Biochemist: The target is phosphohistidine phosphatase from Micrococcales.

Target sequence: MTRTLVLVRHARTEQGNAGGDHARELLPEGRREAAAAGRWLVQEVGAPGLALVSSAVRAGQTWAGMADAGGLGEVEVWSDRRLYNAEPWVLLEAVREVPEAVSTVVLVAHSPGVPALAAGLADEEASDGAAFTRLRQGFGTSTCAVLEHEGDWADLGEGSARLLTVASPRAQE

Starting minibinder: QLSDREFRRAYFELGRILAAAARNGGRFSDREVEAFRRIIRENPNAVELLRGFDDDLYRRFLELLRASQ

Folding the sequences together gives this model.
């Protein structure tokens, strides 16, 4: 059973906020990044069955922008504080809890946990070489990594997926 | 340049350490500093990977690298 995981670093944000780090919001440029990522997601992967989203305001705004631009308003969203600045294995734990009926999951969270998880899950021999090259170049805001796992979400682990794509969608406009 | 295997391992471990520090207000434990130094000693080219992270925390990591020489 093929399952697709899309890991997304939230879009560009303000540097500070009077409400603290958790309250930091997207800049207008970040909102455009999120829209581009949403259109890209639908074109390249399709509609996910579930979105796991960090409780940080900037992560929620990133998914909202993706969903609006991609026509994904009906996608079920799990807002989860565990994903806020989470270490990669905490992110993995959350993904392992996804219902097995869901075939495509998008996770929106933060650097460095998101790109570290992408590297940790990837089987370097089975993954796309260009995707690995792109991952080495950095994981900027709104960058998306697409991984495929053959098996249950509960069995997702180190080296158990193929890294297929790493992209930083840009506004076409 | 690092092989894909070396890259994957170094990048994952560096990212894990950075994520832990981010949750701890940007502070690194002595254990984390030692783990970081070991990774760079074993993979000197891994320092270039840190420049791909777009965060103040990565600048602090680069300062630790300079101090460790």
């Amino acid at each position: 059973m093929t399952r697709t995981l899309v890991l997304v670093r939230h879009a560009r944000t303000e540097q500070g906020n009077a409400g603290g780090d958790h309250a930091r919001e997207l800049l207008p440029e970040g909102r455009r990044e999120a829209a581009a990522a949403g259109r890209w997601l639908v074109q390249e992967v399709g509609a996910p069955g579930l979105a796991l989203v960090s409780s940080a305001v900037r992560a929620g705004q990133t998914w909202a922008g993706m969903a609006d631009a991609g026509g994904l308003g009906e996608v079920e969203v799990w807002s989860d504080r565990r994903l806020y600045n989470a270490e990669p294995w905490v992110l993995l734990e959350a993904v392992r809890e996804v219902p097995e009926a869901v075939s495509t999951v998008v996770l929106v969270a933060h650097s460095p946990g998101v790109p570290a998880l992408a590297a940790g899950l990837a089987d370097e021999e089975a993954s796309d070489g260009a995707a690995f090259t792109r991952l080495r170049q950095g994981f900027g805001t709104s960058t998306c990594a697409v991984l495929e796992h053959e098996g249950d979400w509960a069995d997702l682990g180190e080296g158990s997926a193929r890294l297929l794509t790493v992209a930083s969608p840009r506004a076409q406009e | 340049q690092l092989s894909d295997r070396e890259f994957r391992r170094a990048y994952f471990e560096l990212g894990r350490i950075l994520a832990a520090a981010a949750r701890n207000g940007g502070r690194f434990s002595d254990r984390e500093v030692e783990a970081f130094r070991r990774i760079i000693r074993e993979n000197p080219n891994a320092v270039e990977l840190l420049r791909g992270f777009d965060d103040d925390l990565y600048r602090r990591f680069l300062e630790l690298l300079r101090a460790s020489q």

Structural biologist: Every structure and outcome here is a computed prediction, with no binding measurements behind it.

Biochemist: What does F53→W do, in a loop of the binder?

Structural biologist: It is predicted to diminish binding sharply. F53 rests against target P112 and P115, whereas the tryptophan design cannot be placed reliably on the target. Aromatic rings often pack well on prolines, but the larger indole may not fit here.

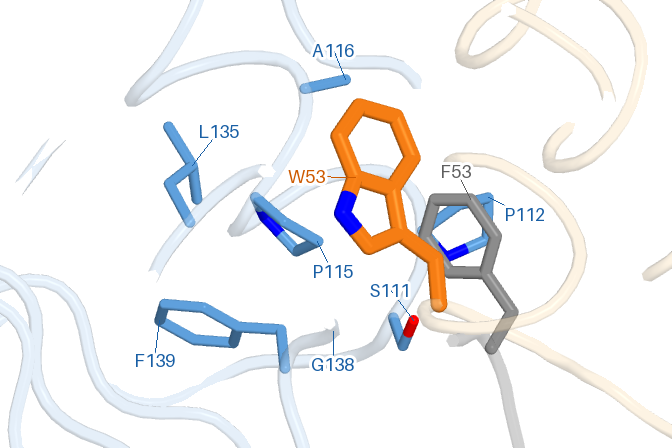
F53→W near target P112 and P115, with the old side chain gray, the new one orange and target residues blue. In every panel, a dashed line is a polar contact in that particular model; only those that persist from model to model count as bonds in the text.

Biochemist: And F53→L, at the same position?

Structural biologist: That ranks worse than the parent sequence. Leucine keeps target P112 but loses P115. Elsewhere, binder A22 meets target N85, and binder A20 leaves target E87. Phenylalanine seems the best size of those tried for this surface, and it stays.

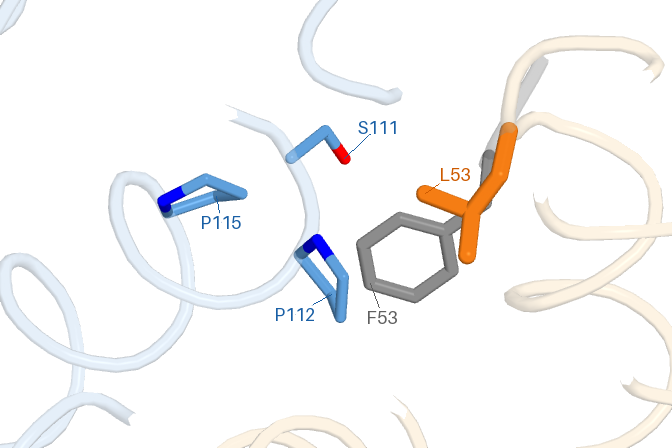
F53→L beside target S111, P112 and P115.

Biochemist: What about D4→Y, in the binder's first helix?

Structural biologist: Predicted binding is much weaker. D4 lies against target F132 and forms a salt bridge with target R136, and with tyrosine no dependable binding pose emerges. Removing the negative charge and adding a bulky ring could both contribute.

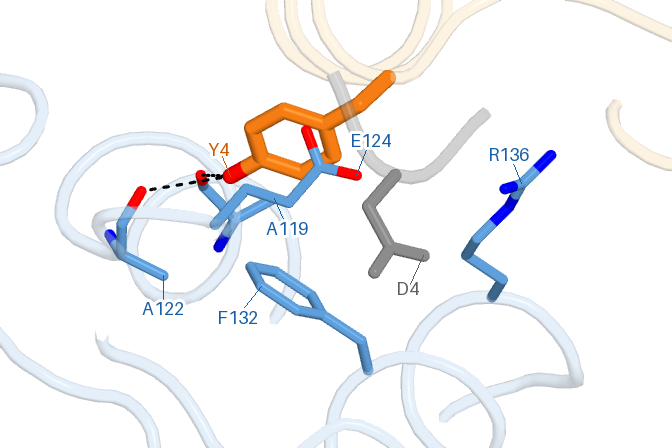
D4→Y with target E124, F132 and R136.

Biochemist: How does F7→V fare, a turn along that helix?

Structural biologist: It scores below the parent sequence. F7 nestles against target F132, L135 and R136, while valine holds no consistent contact, probably because it is too short to reach. Neighboring contacts shift too, and the hydrogen bonds from binder S3 to target R136 and from binder R8 to target G120 disappear.

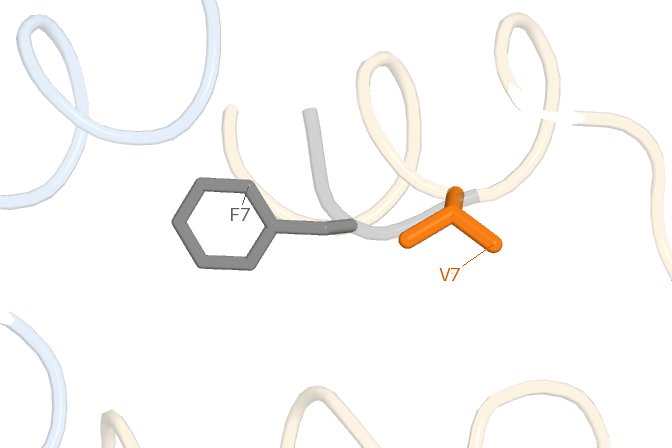
F7→V, with the old binder superimposed on the new pose.

Biochemist: What happens with L49→R, in the binder's third helix?

Structural biologist: Predicted binding is greatly reduced. L49 only grazes target R136, and the arginine design has no trustworthy placement. A positive charge might repel that target arginine, or losing leucine might disturb the binder's own packing. So slight a contact cannot settle the question.

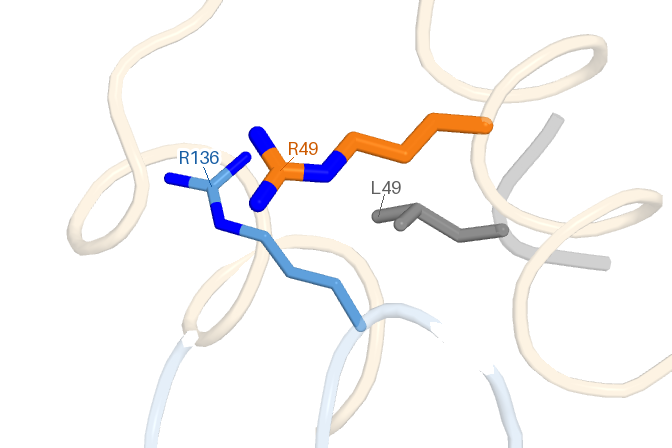
L49→R near target R136, with the variant superimposed on the earlier design's pose.

Biochemist: Back in the first helix, what about F12→V?

Structural biologist: It is predicted to boost binding, and this design becomes the parent sequence. F12 touches target P88, A116 and G120, whereas valine sits against target W89 and A119. Binder E48 gains a salt bridge to target R136, although binder S3, F7 and A20 lose their respective contacts with target R136, L135 and E87. A compact hydrophobic side chain may let the helix settle more comfortably.

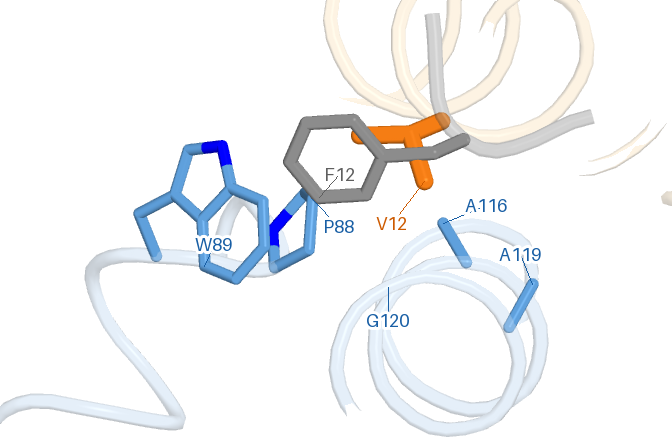
F12→V among target P88, W89, A116, A119 and G120.

Biochemist: And L2→M, in the binder's opening loop?

Structural biologist: Predicted binding is essentially unchanged, so L2 stays. Both residues hydrogen-bond to target R136 through their backbone, which may explain the tolerance. Binder F7 regains target L135, and binder G52 and F53 gain backbone hydrogen bonds to target F139 and S111, respectively. The binder's E48 salt bridge goes, and the rearrangement brings no net benefit.

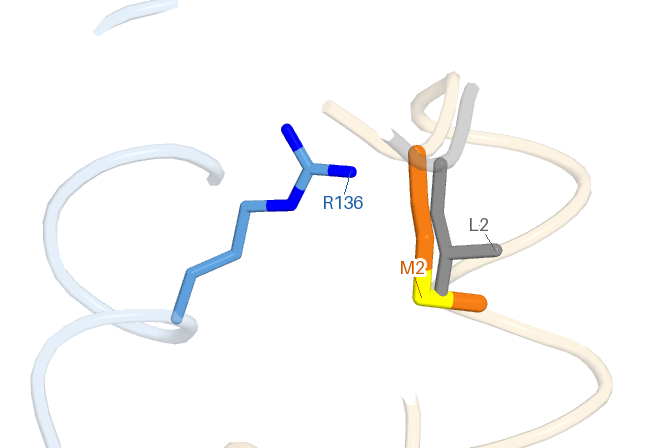
L2→M beside target R136.

Biochemist: What does Y11→R do, in the first helix?

Structural biologist: That design ranks far worse. Y11 covers target P115, A116 and A119, and with arginine the binder's position becomes uncertain. This nonpolar patch plausibly suits a broad aromatic ring, while offering little to compensate for burying a charge.

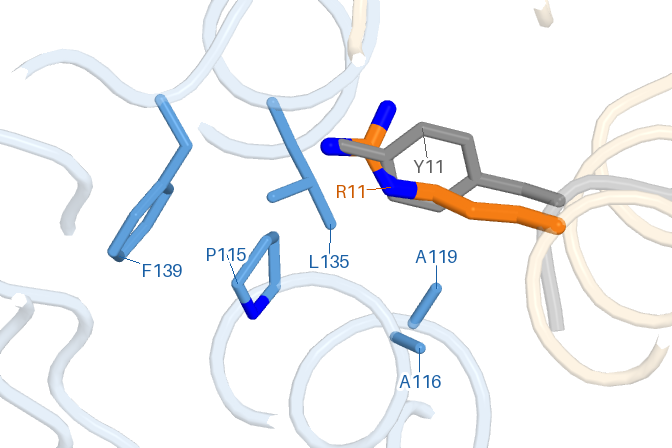
Y11→R with target P115, A116 and A119.

Biochemist: How about A19→S, farther along the helix?

Structural biologist: It scores about level with the parent sequence and is not kept. Alanine contacts target E87 and P112, while serine retains only E87. A small side chain, polar or not, appears acceptable between this acid and proline.

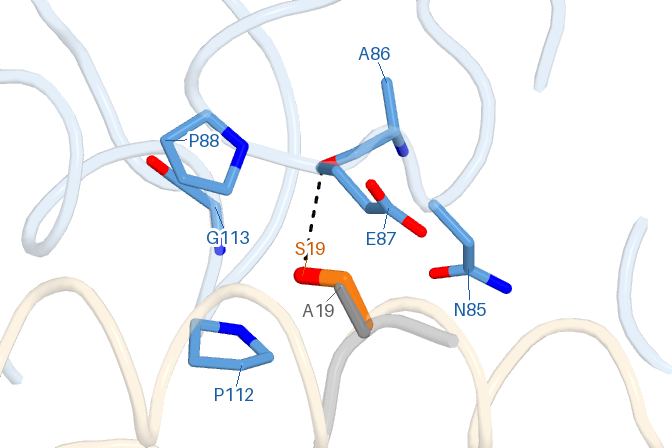
A19→S near target E87 and P112.

Biochemist: And R5→M, near the start of that helix?

Structural biologist: Predicted binding is weaker. R5 leans on target E124, which methionine hardly reaches, and the salt bridge from binder E48 to target R136 is lost. That bridge also vanishes with L2→M at no overall cost, so these contacts leave the cause unclear.

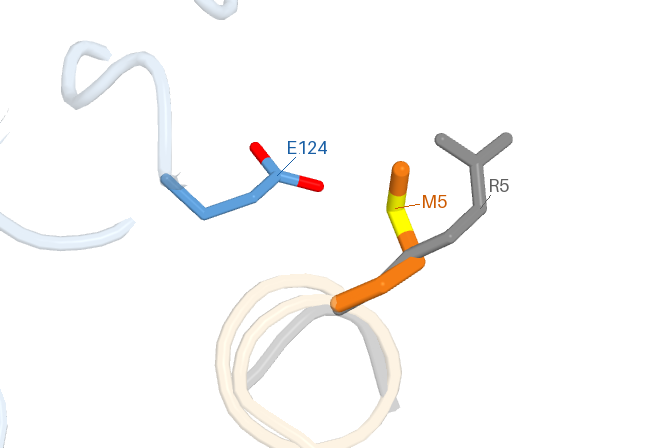
R5→M beside target E124.

Biochemist: What comes of L18→G, also in the first helix?

Structural biologist: Predicted binding is greatly improved, and the parent sequence now carries both V12 and G18. Leucine presses against target P112, glycine only brushes it, and binder F7 recovers its contact with target L135. Glycine usually destabilizes a helix, so this is surprising. Removing bulk may let the rest of the interface seat better, though the contacts do not fully explain so large a gain.

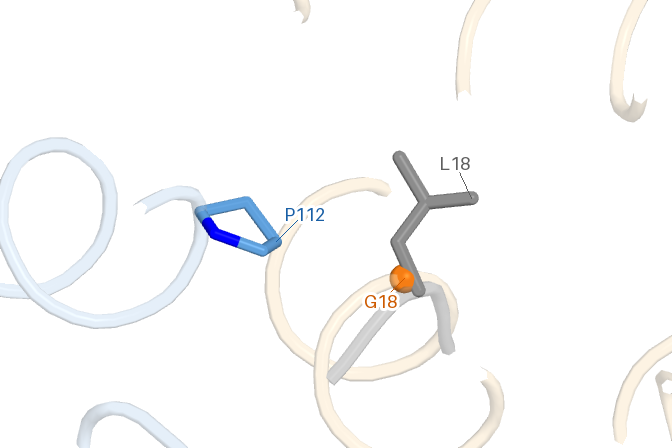
L18→G beside target P112.

Biochemist: On that parent sequence, what does D4→L do?

Structural biologist: It ranks worse. Leucine preserves the packing that D4 now makes with target E124 and F132, but cannot form the salt bridge to target R136. With the other contacts intact, the lost charge pairing is the likeliest cause.

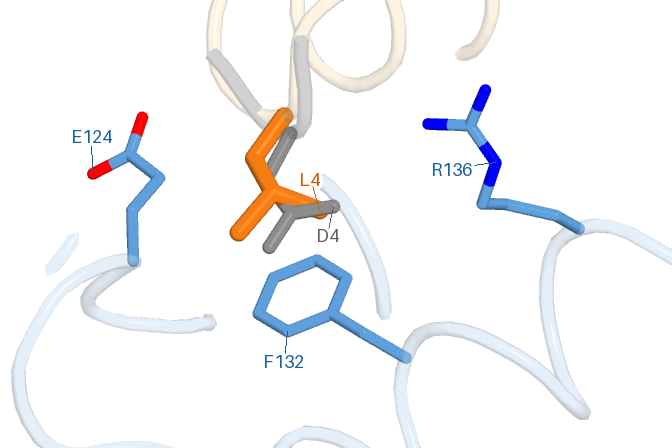
D4→L with target E124, F132 and R136.

Biochemist: And D4→W?

Structural biologist: It scores far below the parent sequence. Tryptophan spreads across target A119, A122, E124 and F132, but the bridge to target R136 is gone. Binder R8 also loses its packing and salt bridge with target E124 and its hydrogen bond to target G120. The big ring seems to gain surface by disrupting its neighbor's polar interactions.

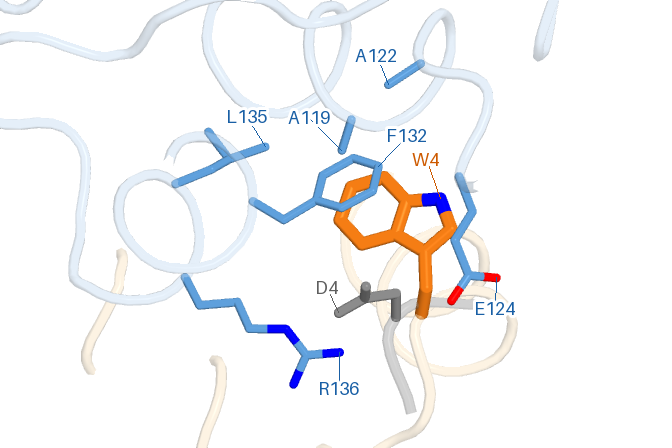
D4→W among target A119, A122, E124, F132 and R136.

Biochemist: What about S3→N, in the opening loop?

Structural biologist: The design ranks about the same, and S3 is retained. Serine and asparagine both merely skim target R136, which suggests that this side chain contributes little to the interface.

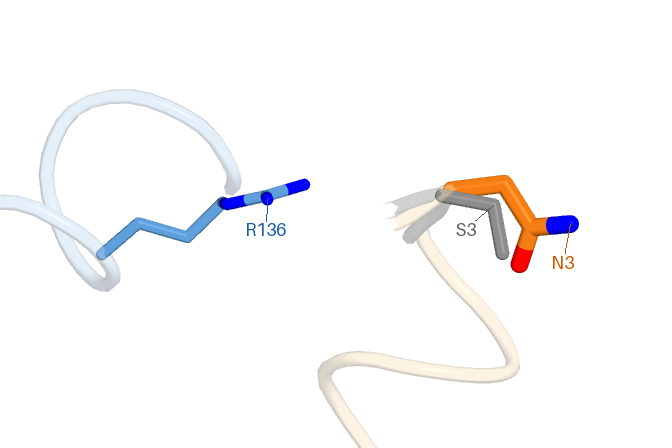
S3→N beside target R136.

Biochemist: How does R23→L do, toward the far end of the first helix?

Structural biologist: Predicted binding is about unchanged, so R23 stays. Arginine lies along target N85 and E87, hydrogen-bonding to the backbone of the former and forming a salt bridge with the latter. Leucine instead rests on target Y84 and N85. The new packing may offset the lost polar contacts, or those may be worth little where water competes for them.

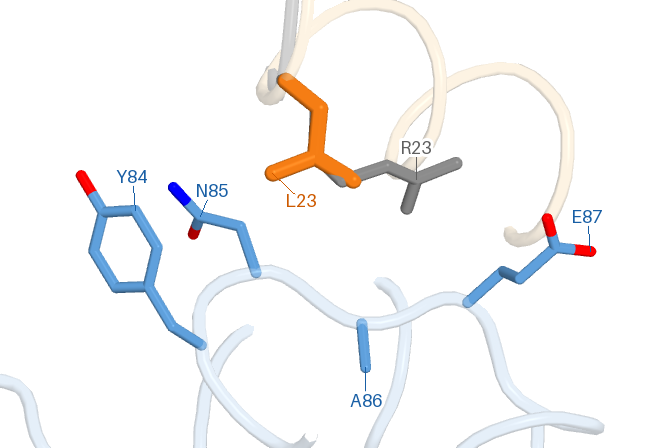
R23→L with target Y84, N85 and E87.

Biochemist: Returning to binder position 5, what about R5→G?

Structural biologist: It scores much like the parent sequence and is not adopted. By now R5 makes only glancing contact with target E124, as does glycine, and binder F7 slips off target L135. Arginine therefore looks dispensable here. The methionine design has a different parent sequence, so the two changes are not directly comparable.

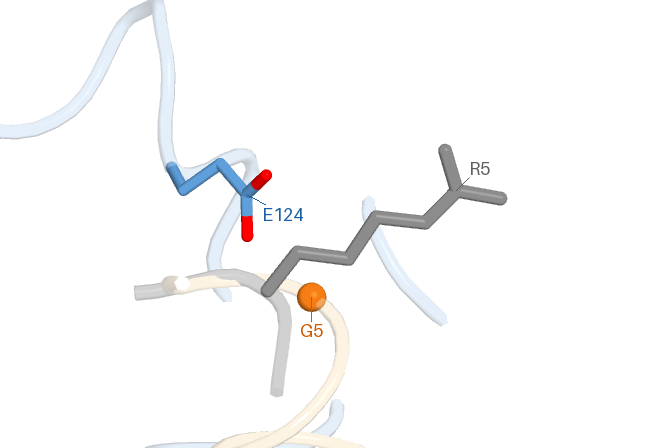
R5→G beside target E124.

Biochemist: And R8→N, in the same helix?

Structural biologist: Predicted binding hardly moves, and R8 remains. Arginine forms salt bridges with target E124 and E158, lies against target A119 and G120, and hydrogen-bonds to the G120 backbone. Asparagine hydrogen-bonds to target E124 and the A119 backbone, and touches target F132. Binder L2 and D4 lose their bonds to target R136, while binder R16 gains a salt bridge to target E87, and binder Y11 and V12 add packing. One network apparently substitutes for another.

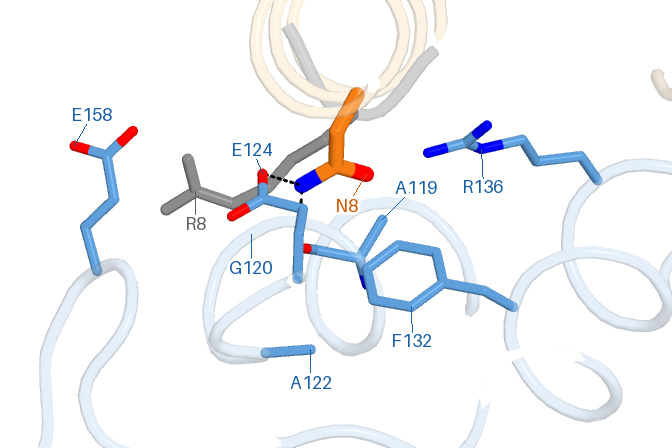
R8→N among target A119, G120, E124, F132 and E158.

Biochemist: Which design is best overall?

Structural biologist: The one carrying F12→V + L18→G. It ranks far better than the starting minibinder, and its interface is predicted with confidence.

Final sequence: QLSDREFRRAYVELGRIGAAAARNGGRFSDREVEAFRRIIRENPNAVELLRGFDDDLYRRFLELLRASQ

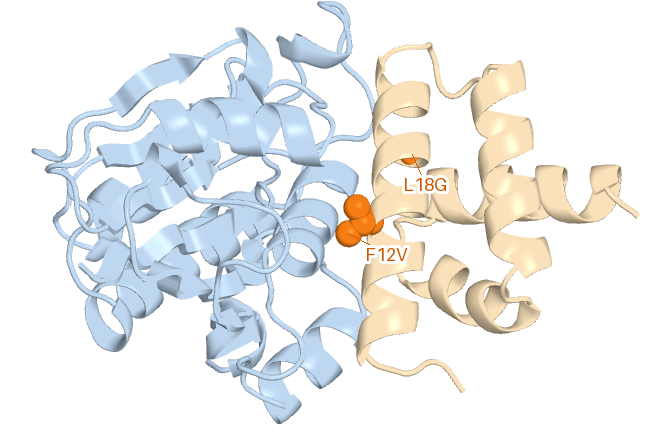
The whole final complex, with the target pale blue, the binder pale orange and the F12→V + L18→G positions as orange spheres.

Biochemist: So what does this target want from a binder?

Structural biologist: The predictions favor a helix that lays aromatic rings on nonpolar patches: binder F7 against target F132, L135 and R136, and binder Y11 over target P115, A116 and A119. In the binder's loop, F53 suits target P112 better than leucine or tryptophan does. Smaller residues are preferred at binder position 12, with valine against target W89 and A119, and at position 18, with glycine beside target P112.

Around that core, they favor aspartate at binder position 4, paired with target R136, although the R8→N design manages without that bridge. Binder position 8 accepts arginine or asparagine, both making polar contacts with target E124, and binder positions 2, 3, 19 and 23 tolerate the changes tried. The binder changes to avoid are hydrophobic residues at 4, especially large aromatics, valine at 7, arginine at 11 or 49, and probably methionine at 5.